# Designing a minibinder against a bacterial DUF3574 protein

The target was a bacterial DUF3574 domain-containing protein.

Target sequence: MSGFACGEGGQRAVQEMVYFGTDTPSGSVTPEDWTRFLTETVTPRFPEGLSVWQASGQWRAASGVMVNEPTYILSLIHPGNATTDKAMRDILSSYKTRFHQEAVLRVSSAVCTSL

Starting binder: GRRRRRKRDYRFEYKKRVGGQPITPIVDRDVEIDEDDDDDEIRAKVAAAQARAEEWAQQFAESLEEQLEREAREQS

Predicted structure:
């Protein structure tokens, strides 16, 4: 249910935004670590294209205290089938394992794309 | 073989609306399960993980709503 109907030539797809925290028990995810993760784990699964950037993650804890954490953001669009969903799940699992993260936030949205 | 790695991946999925747009926050969260945990202890750990995930998804939706309101104000 999006605000746009897919017109003629438009195709339904899924836009993913994934928020990868960078604090680790032993320090942080370095830019080199991030680049390697992208190259080895993300790009092979989504070679058609992706966008990444770095931001500050800012969240209010249950106590009311604001928490800041540097965050890498991955954005991509895929067809929304079982293969691409599994690819997303594998990416998130690999990140959690490699960088000892307890959790990763993935936000999926239905979109229409134009060729 | 070896089977008590003590971490289980849980996927918590939510449905939220922000500015009328449906979004689906999904939190993939590891829960550490000890070999000695009984069923009640496991349920408590999963419930705690679920509560934390729901809080994160809610805070995300609220933050995005605030961002959209700010952007609308700046464009007017």
């Amino acid at each position: 249910m999006s605000g746009f109907a897919c017109g003629e030539g438009g195709q339904r797809a899924v836009q993913e935004m994934v928020y990868f925290g960078t604090d680790t028990p032993s320090g942080s995810v370095t830019p080199e670590d991030w680049t390697r993760f992208l190259t080895e784990t993300v790009t092979p699964r989504f070679p058609e294209g992706l966008s990444v950037w770095q931001a500050s993650g800012q969240w209010r804890a249950a106590s009311g205290v604001m928490v800041n954490e540097p965050t890498y953001i991955l954005s991509l669009i895929h067809p929304g089938n079982a293969t691409t969903d599994k690819a997303m799940r594998d990416i998130l699992s690999s990140y959690k394992t490699r960088f000892h993260q307890e959790a990763v936030l993935r936000v999926s949205s239905a979109v229409c794309t134009s060729l | 073989g070896r089977r008590r790695r003590r971490k289980r991946d849980y996927r918590f999925e939510y449905k939220k609306r922000v500015g009328g747009q449906p979004i689906t926050p999904i939190v993939d969260r590891d829960v550490e399960i000890d070999e000695d945990d009984d069923d009640d202890e496991i349920r408590a750990k999963v419930a705690a993980a679920q509560a934390r995930a729901e809080e994160w998804a809610q805070q995300f939706a609220e933050s995005l709503e605030e961002q959209l309101e700010r952007e609308a104000r700046e464009q007017s």

Every structure described here, and every gain, loss or lack of change in binding, was computed rather than measured.

## 1. E55Y and S63I

Compared with the starting binder, E55Y and S63I produced looser predicted binding. Neither Glu55 nor Ser63, both in the binder's helix, had made a lasting contact with the target. The new design could not be placed reliably, so contacts did not explain the loss.

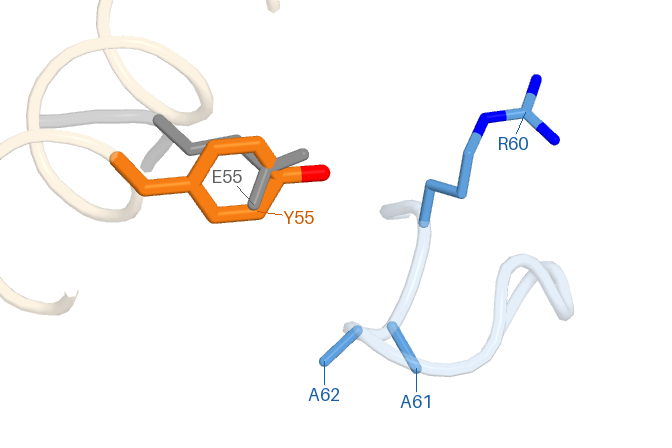
E55Y near target Arg60, Ala61 and Ala62, with the old side chain gray, the new one orange and target residues blue. Here and below, any dashes link polar atoms that lie close in one sampled model; the description keeps to bonds found in a majority of the models.

## 2. I23L, P25D and E55Q

Given I23L, P25D and E55Q, binding was expected to diminish. In the binder's second strand, Ile23 had rested against target Val107, and Pro25 had grazed target Leu105, Arg106 and Val107. A charged aspartate may have suited this largely nonpolar patch poorly, but the new complex was too uncertain to show it.

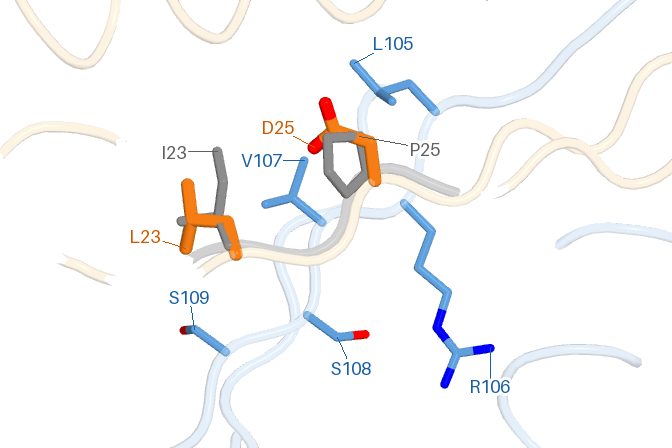
I23L and P25D beside the target stretch from Leu105 to Ser109.

## 3. I26V and Q59F

I26V with Q59F seemed to hurt predicted binding. Binder Ile26 had lain against target Arg106 and paired with its backbone. Binder Gln59 had contacted target Trp59 and Arg60, hydrogen bonding to the latter's backbone. Valine offers less packing surface and a phenylalanine side chain cannot make that bond, so either might have mattered, although no dependable structure emerged.

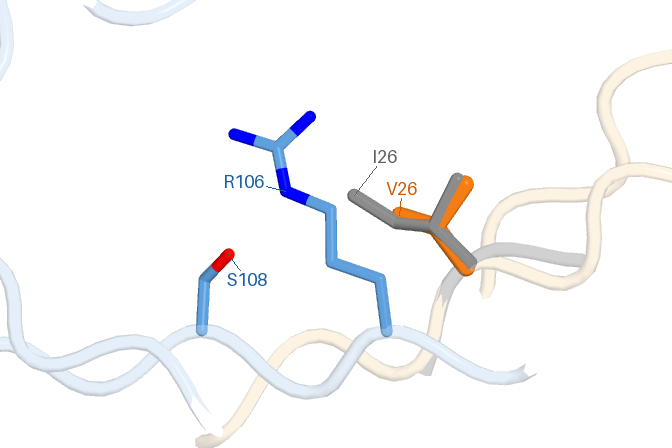
I26V beside target Arg106 and Ser108.

## 4. R11E and D30S

Placed in the running best, R11E and D30S appeared strongly unfavorable to modelled binding. Arg11, in the binder's first strand, had sat near the like charges of target Arg89 and Arg106. Binder Asp30 had formed a salt bridge with target Lys96 and a backbone hydrogen bond with target Glu102. Glutamate could in principle ease the repulsion, while serine cannot keep the salt bridge. Without a trustworthy complex, the cause stayed open, and the starting binder remained the running best.

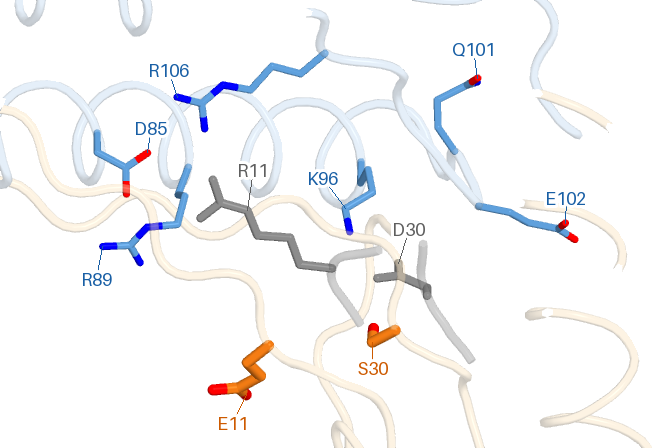
R11E and D30S laid onto the earlier design's pose, near target Arg89, Lys96, Glu102 and Arg106.

## 5. R17V and F60V

With R17V and F60V, affinity was predicted to increase, and this design became the running best. Binder position 17 made no persistent target contact with either side chain. In the binder's helix, Phe60 had covered target Tyr19, Leu105 and Val107, while Val60 reached only the first two. A smaller nonpolar group apparently sufficed, although losing a contact did not explain the gain.

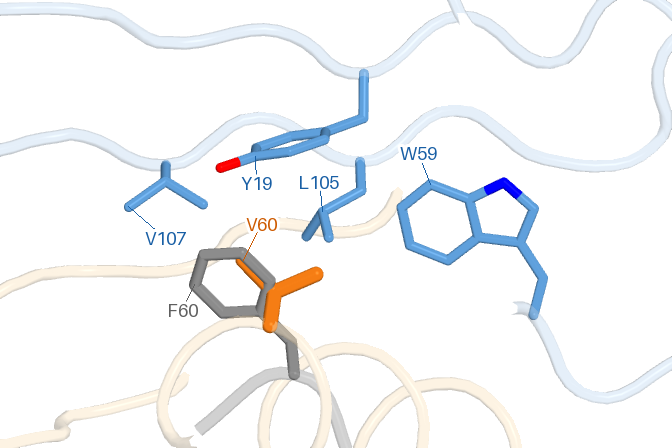
F60V among target Tyr19, Trp59, Leu105 and Val107.

## 6. R29Q, D30R and E55R

Against the running best, R29Q, D30R and E55R produced tighter predicted binding, and all were carried forward. Binder Arg29 had leaned on target Ala103, which Gln29 only brushed. Binder Arg30 gave up the salt bridge to target Lys96, but lay against that residue and target Glu102 and kept the backbone bond. Binder Arg55 brought a positive charge near target Arg60, which Glu55 had just grazed.

Elsewhere, binder Arg11 no longer held its charge close to target Arg89. That relief or the new packing may have offset the added repulsion, but the contacts gave no clear account.

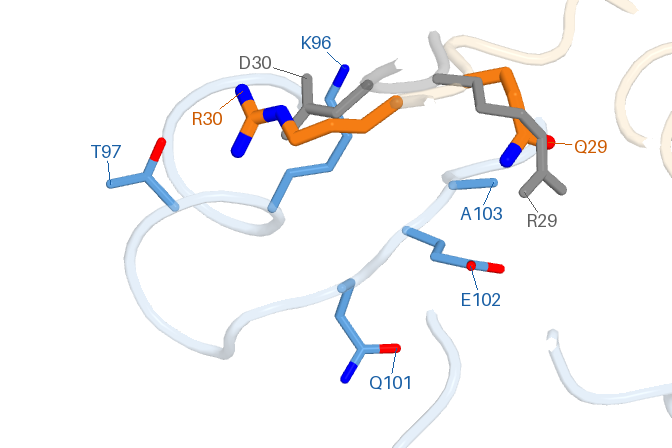
R29Q and D30R near target Lys96, Glu102 and Ala103.

## 7. I26T and Q29F

Given I26T and Q29F, the expectation was greatly diminished binding. Binder Thr26 kept the backbone bond to target Arg106 but lost isoleucine's packing there, while binder Phe29 settled against target Ala103. Binder Ile23, Arg30 and Leu64 also stopped packing against target Val107, Glu102 and Met17, respectively. The smaller, polar threonine may have loosened the strand, though its effect was not isolated.

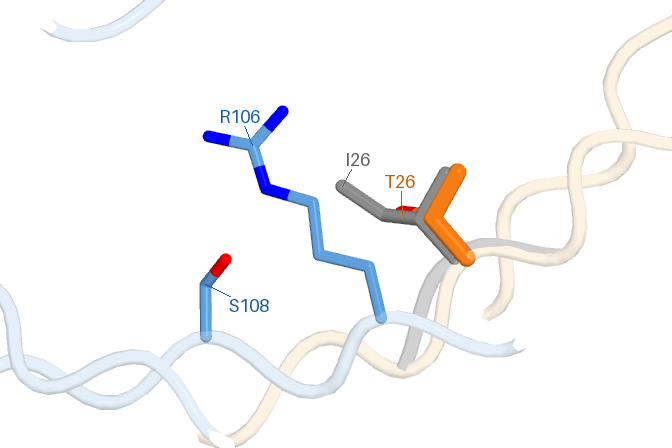
I26T beside target Arg106 and Ser108.

## 8. P25F, R30D and D34K

P25F, R30D and D34K seemed to help predicted binding and entered the running best. Where binder Pro25 had skimmed the surface, Phe25 lay against target Leu105 and Val107, a plausible match of an aromatic ring to nonpolar side chains. Restoring binder Asp30 replaced a like-charge pairing with a salt bridge to target Lys96, which binder Asp9 also engaged. Binder position 34 stayed out of steady contact, and binder Ile23 shifted from target Val107 to Ser109. Both packing and charge pairing could have contributed.

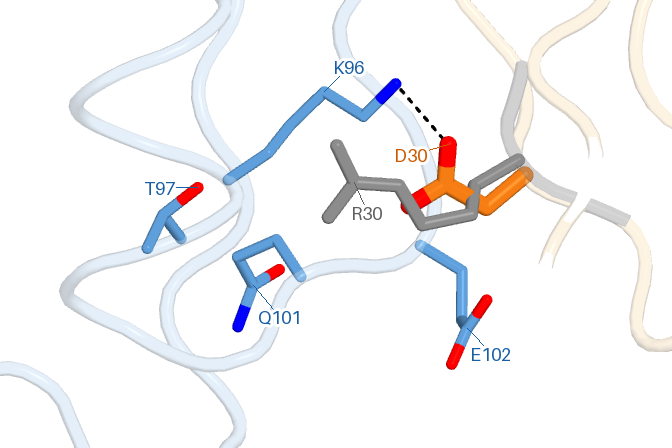
R30D near target Lys96, Thr97, Gln101 and Glu102.

## 9. I26K, V27R and R55P

In the running best, I26K, V27R and R55P appeared highly unfavorable to computed binding. Binder Ile26 had packed against target Arg106, binder Val27 had lightly met target Ala103 through Leu105, and binder Arg55 had hydrogen bonded to the backbone of target Arg60. No reliable arrangement was found for the new design. Added positive charge near target Arg106 and a proline disturbing the binder's helix were both plausible causes.

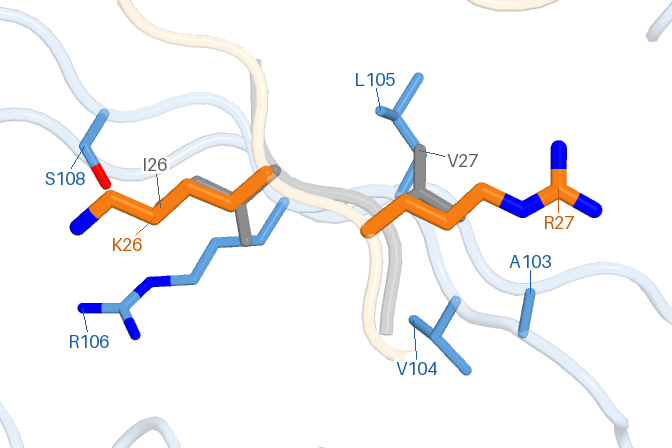
I26K and V27R beside target Ala103, Val104, Leu105 and Arg106.

## 10. I23M, D39E and R55E

With I23M, D39E and R55E, affinity was expected to rise, giving a new running best. Binder Ile23 had packed only against target Ser109, whereas the longer Met23 reached target Val107 too. Binder Glu55 exchanged arginine's hydrogen bond to the backbone of target Arg60 for packing and a salt bridge with that residue. Binder Arg52 also came to rest against target Arg60 and Ala62, while binder position 39 remained uninvolved. Longer reach and complementary charge probably shared the credit.

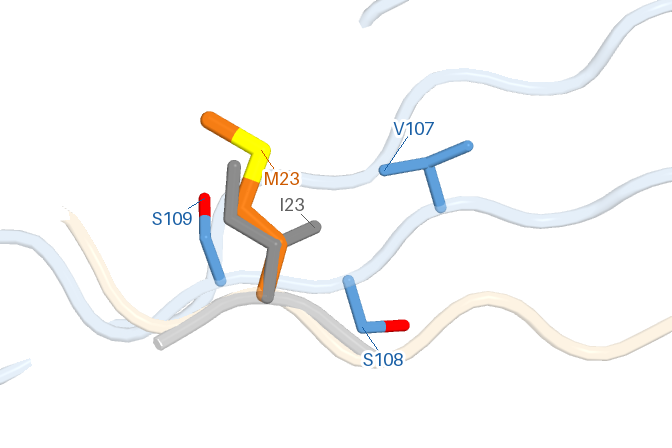
I23M beside target Val107, Ser108 and Ser109.

## 11. P22L, D30N and V60P

Relative to the running best, P22L, D30N and V60P produced much looser predicted binding. Binder Leu22, like the proline before it, made only glancing contact. The binder's neutral Asn30 kept the backbone bond to target Glu102 but lost the salt bridge to target Lys96. Binder Pro60 lost valine's hold on target Tyr19 and Leu105. Because proline lacks the amide hydrogen used in helical bonding, it may have distorted the helix, consistent with binder Arg52 and Leu64 losing their packing against target Arg60 and Met17.

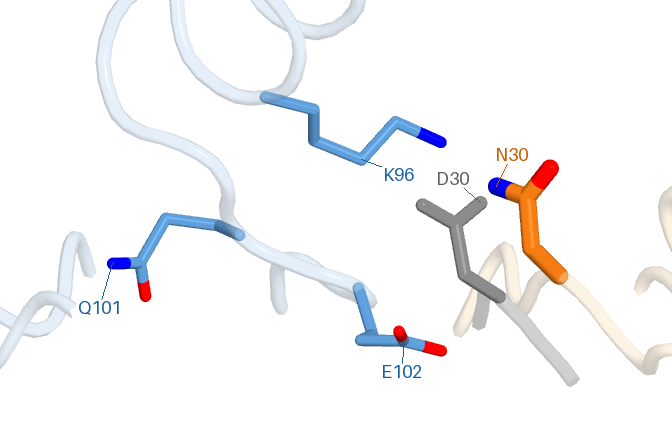
D30N near target Lys96, Gln101 and Glu102.

## 12. D9N and Q29F

Given D9N and Q29F, binding was expected to improve, and both substitutions were kept. Binder Gln29 had by now been contacting target Glu102, with a hydrogen bond, whereas Phe29 spread across target Trp59, Glu102 and Ala103. Binder Asn9 lost aspartate's salt bridge to target Lys96, but binder Asp28 took up that pairing and also packed against target Leu92.

Q29F had also appeared in design 7, where the ring did not reach target Trp59. Its value may therefore have depended on the surrounding residues, or been masked there by I26T.

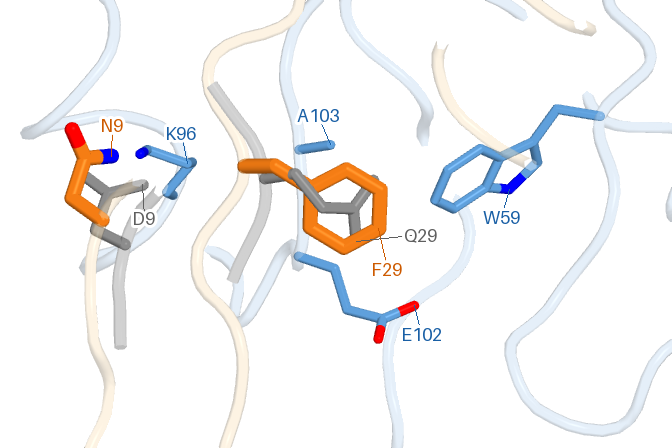
Q29F and D9N near target Trp59, Lys96, Glu102 and Ala103.

## 13. I26M, R52K and A57L

I26M, R52K and A57L seemed to hurt predicted binding severely. Binder Arg52 had stretched along target Trp59 through Ala62, hydrogen bonding to the backbone of target Arg60 and forming a salt bridge with target Glu102. Lys52 met only target Ala62 and Ser63, suggesting that charge alone could not replace arginine's broad guanidinium group. Binder Met26 kept isoleucine's contacts, and binder Leu57, like alanine, hardly reached target Leu105. Elsewhere, binder Asp28 lost target Leu92 and Lys96, and binder Phe29 lost target Trp59.

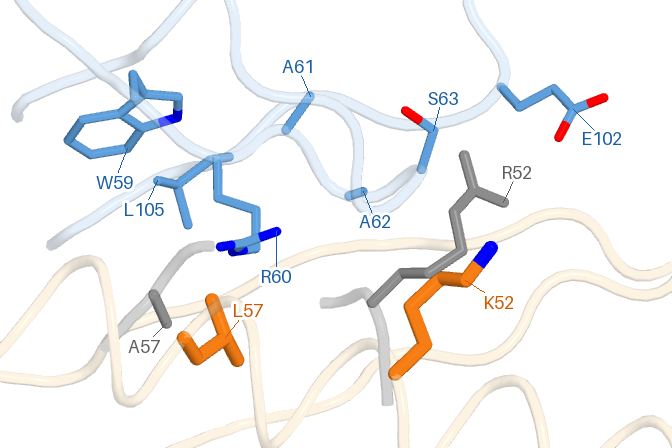
R52K and A57L near target Trp59 through Ser63, Glu102 and Leu105.

## 14. P22S and T24F

P22S and T24F appeared largely inconsequential for modelled binding, so the running best was unchanged. Binder position 22 remained at the fringe, near target Ser109. Binder Phe24 made the same backbone hydrogen bond to target Ser108 as Thr24 had, and this reliance on the main chain probably explained why such a different side chain was tolerated.

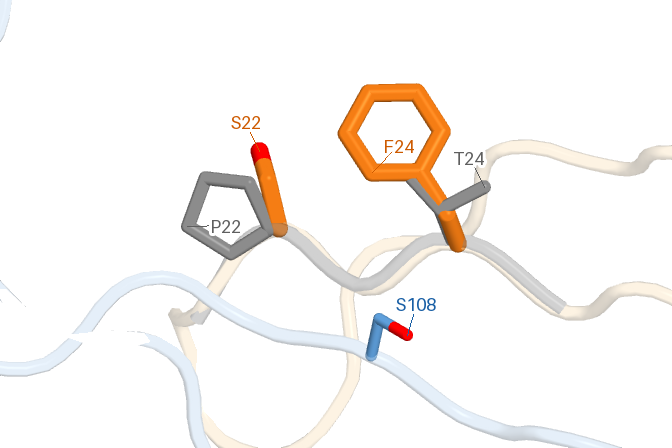
T24F and P22S beside target Ser108.

## 15. F29L and D30S

With F29L and D30S, affinity was predicted to decrease. Binder Leu29 retained phenylalanine's contacts with target Trp59 and Ala103 but not Glu102. Binder Ser30 kept its backbone pairing, yet offered target Lys96 only a hydrogen bond in place of packing and a salt bridge. Binder Asp28 lost its own bridge to that lysine and its contact with target Leu92. Weaker charge pairing and reduced packing may both have counted.

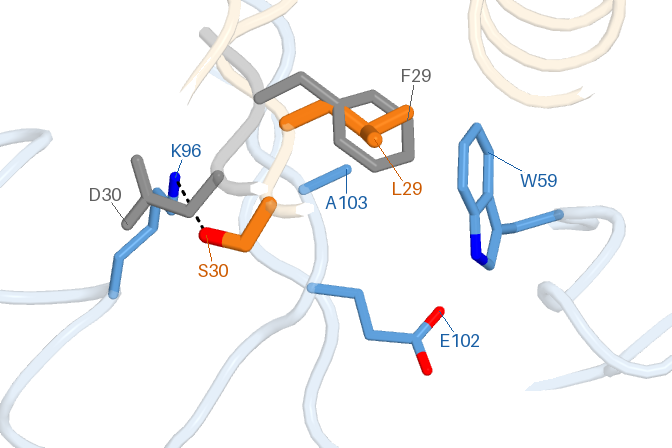
F29L and D30S near target Trp59, Lys96, Glu102 and Ala103.

## 16. R52E, E55G and L64Y

Compared with the running best, R52E, E55G and L64Y produced far looser predicted binding. Binder Glu52 and Gly55 made no stable target contact, forfeiting the packing along target Trp59 through Ala62 and the salt bridges to target Glu102 and Arg60. Glycine may also have weakened the helix. Binder Leu64 had only grazed target Met17, whereas Tyr64 hydrogen bonded to target Tyr19 and lay against target Val107, apparently too little to compensate.

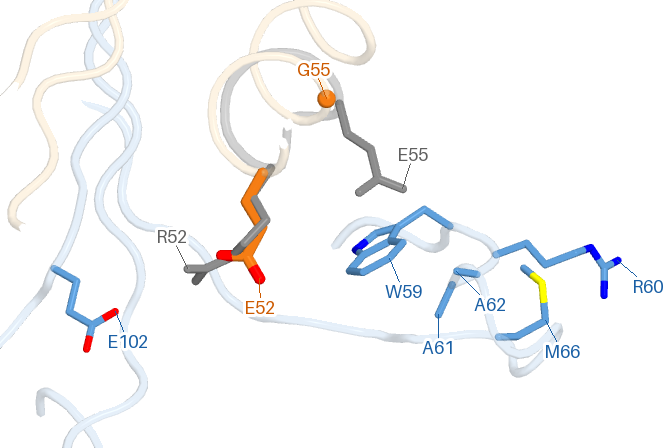
R52E and E55G near target Trp59, Arg60, Ala62 and Glu102.

## The overall best and what the target wanted

Design 12 was the overall best, with a confidently modelled interface and far better predicted binding than the start. It carried D9N, R17V, I23M, P25F, R29F, D34K, D39E and F60V.

Final binder: GRRRRRKRNYRFEYKKVVGGQPMTFIVDFDVEIKEDDDEDEIRAKVAAAQARAEEWAQQVAESLEEQLEREAREQS

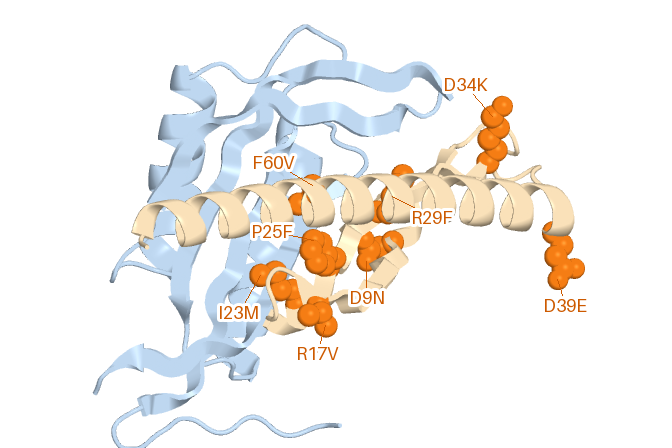
The whole final complex, with the target pale blue, the binder pale orange and side chains that differ from the start as orange spheres.

Because substitutions always came in groups, the preferences at single positions remained inferences. The predictions favored a binder strand whose positions 24, 26, 28 and 30 paired through the backbone with target Ser108, Arg106, Val104 and Glu102. Along it, they favored large nonpolar side chains: Met23 and Phe25 around target Val107, Ile26 against target Arg106, and Phe29 against target Trp59 and Ala103. Binder Asp28 and Asp30 complemented target Lys96, although arginine at position 30 also appeared in an improved design.

On the binder's helix, the predictions favored Arg52 reaching target Glu102 and the backbone of target Arg60, with acidic Glu55 pairing with that same target arginine. Binder Trp56, never varied, covered target Trp59 and Ala103 through Leu105, while a compact Val60 sufficed against target Tyr19 and Leu105.

The changes to avoid in the binder, judging by the designs with weaker predicted binding, were replacing Ile26 or Arg52, putting serine or asparagine at position 30, placing an acid at position 25, and introducing proline or glycine into the contacting part of the helix.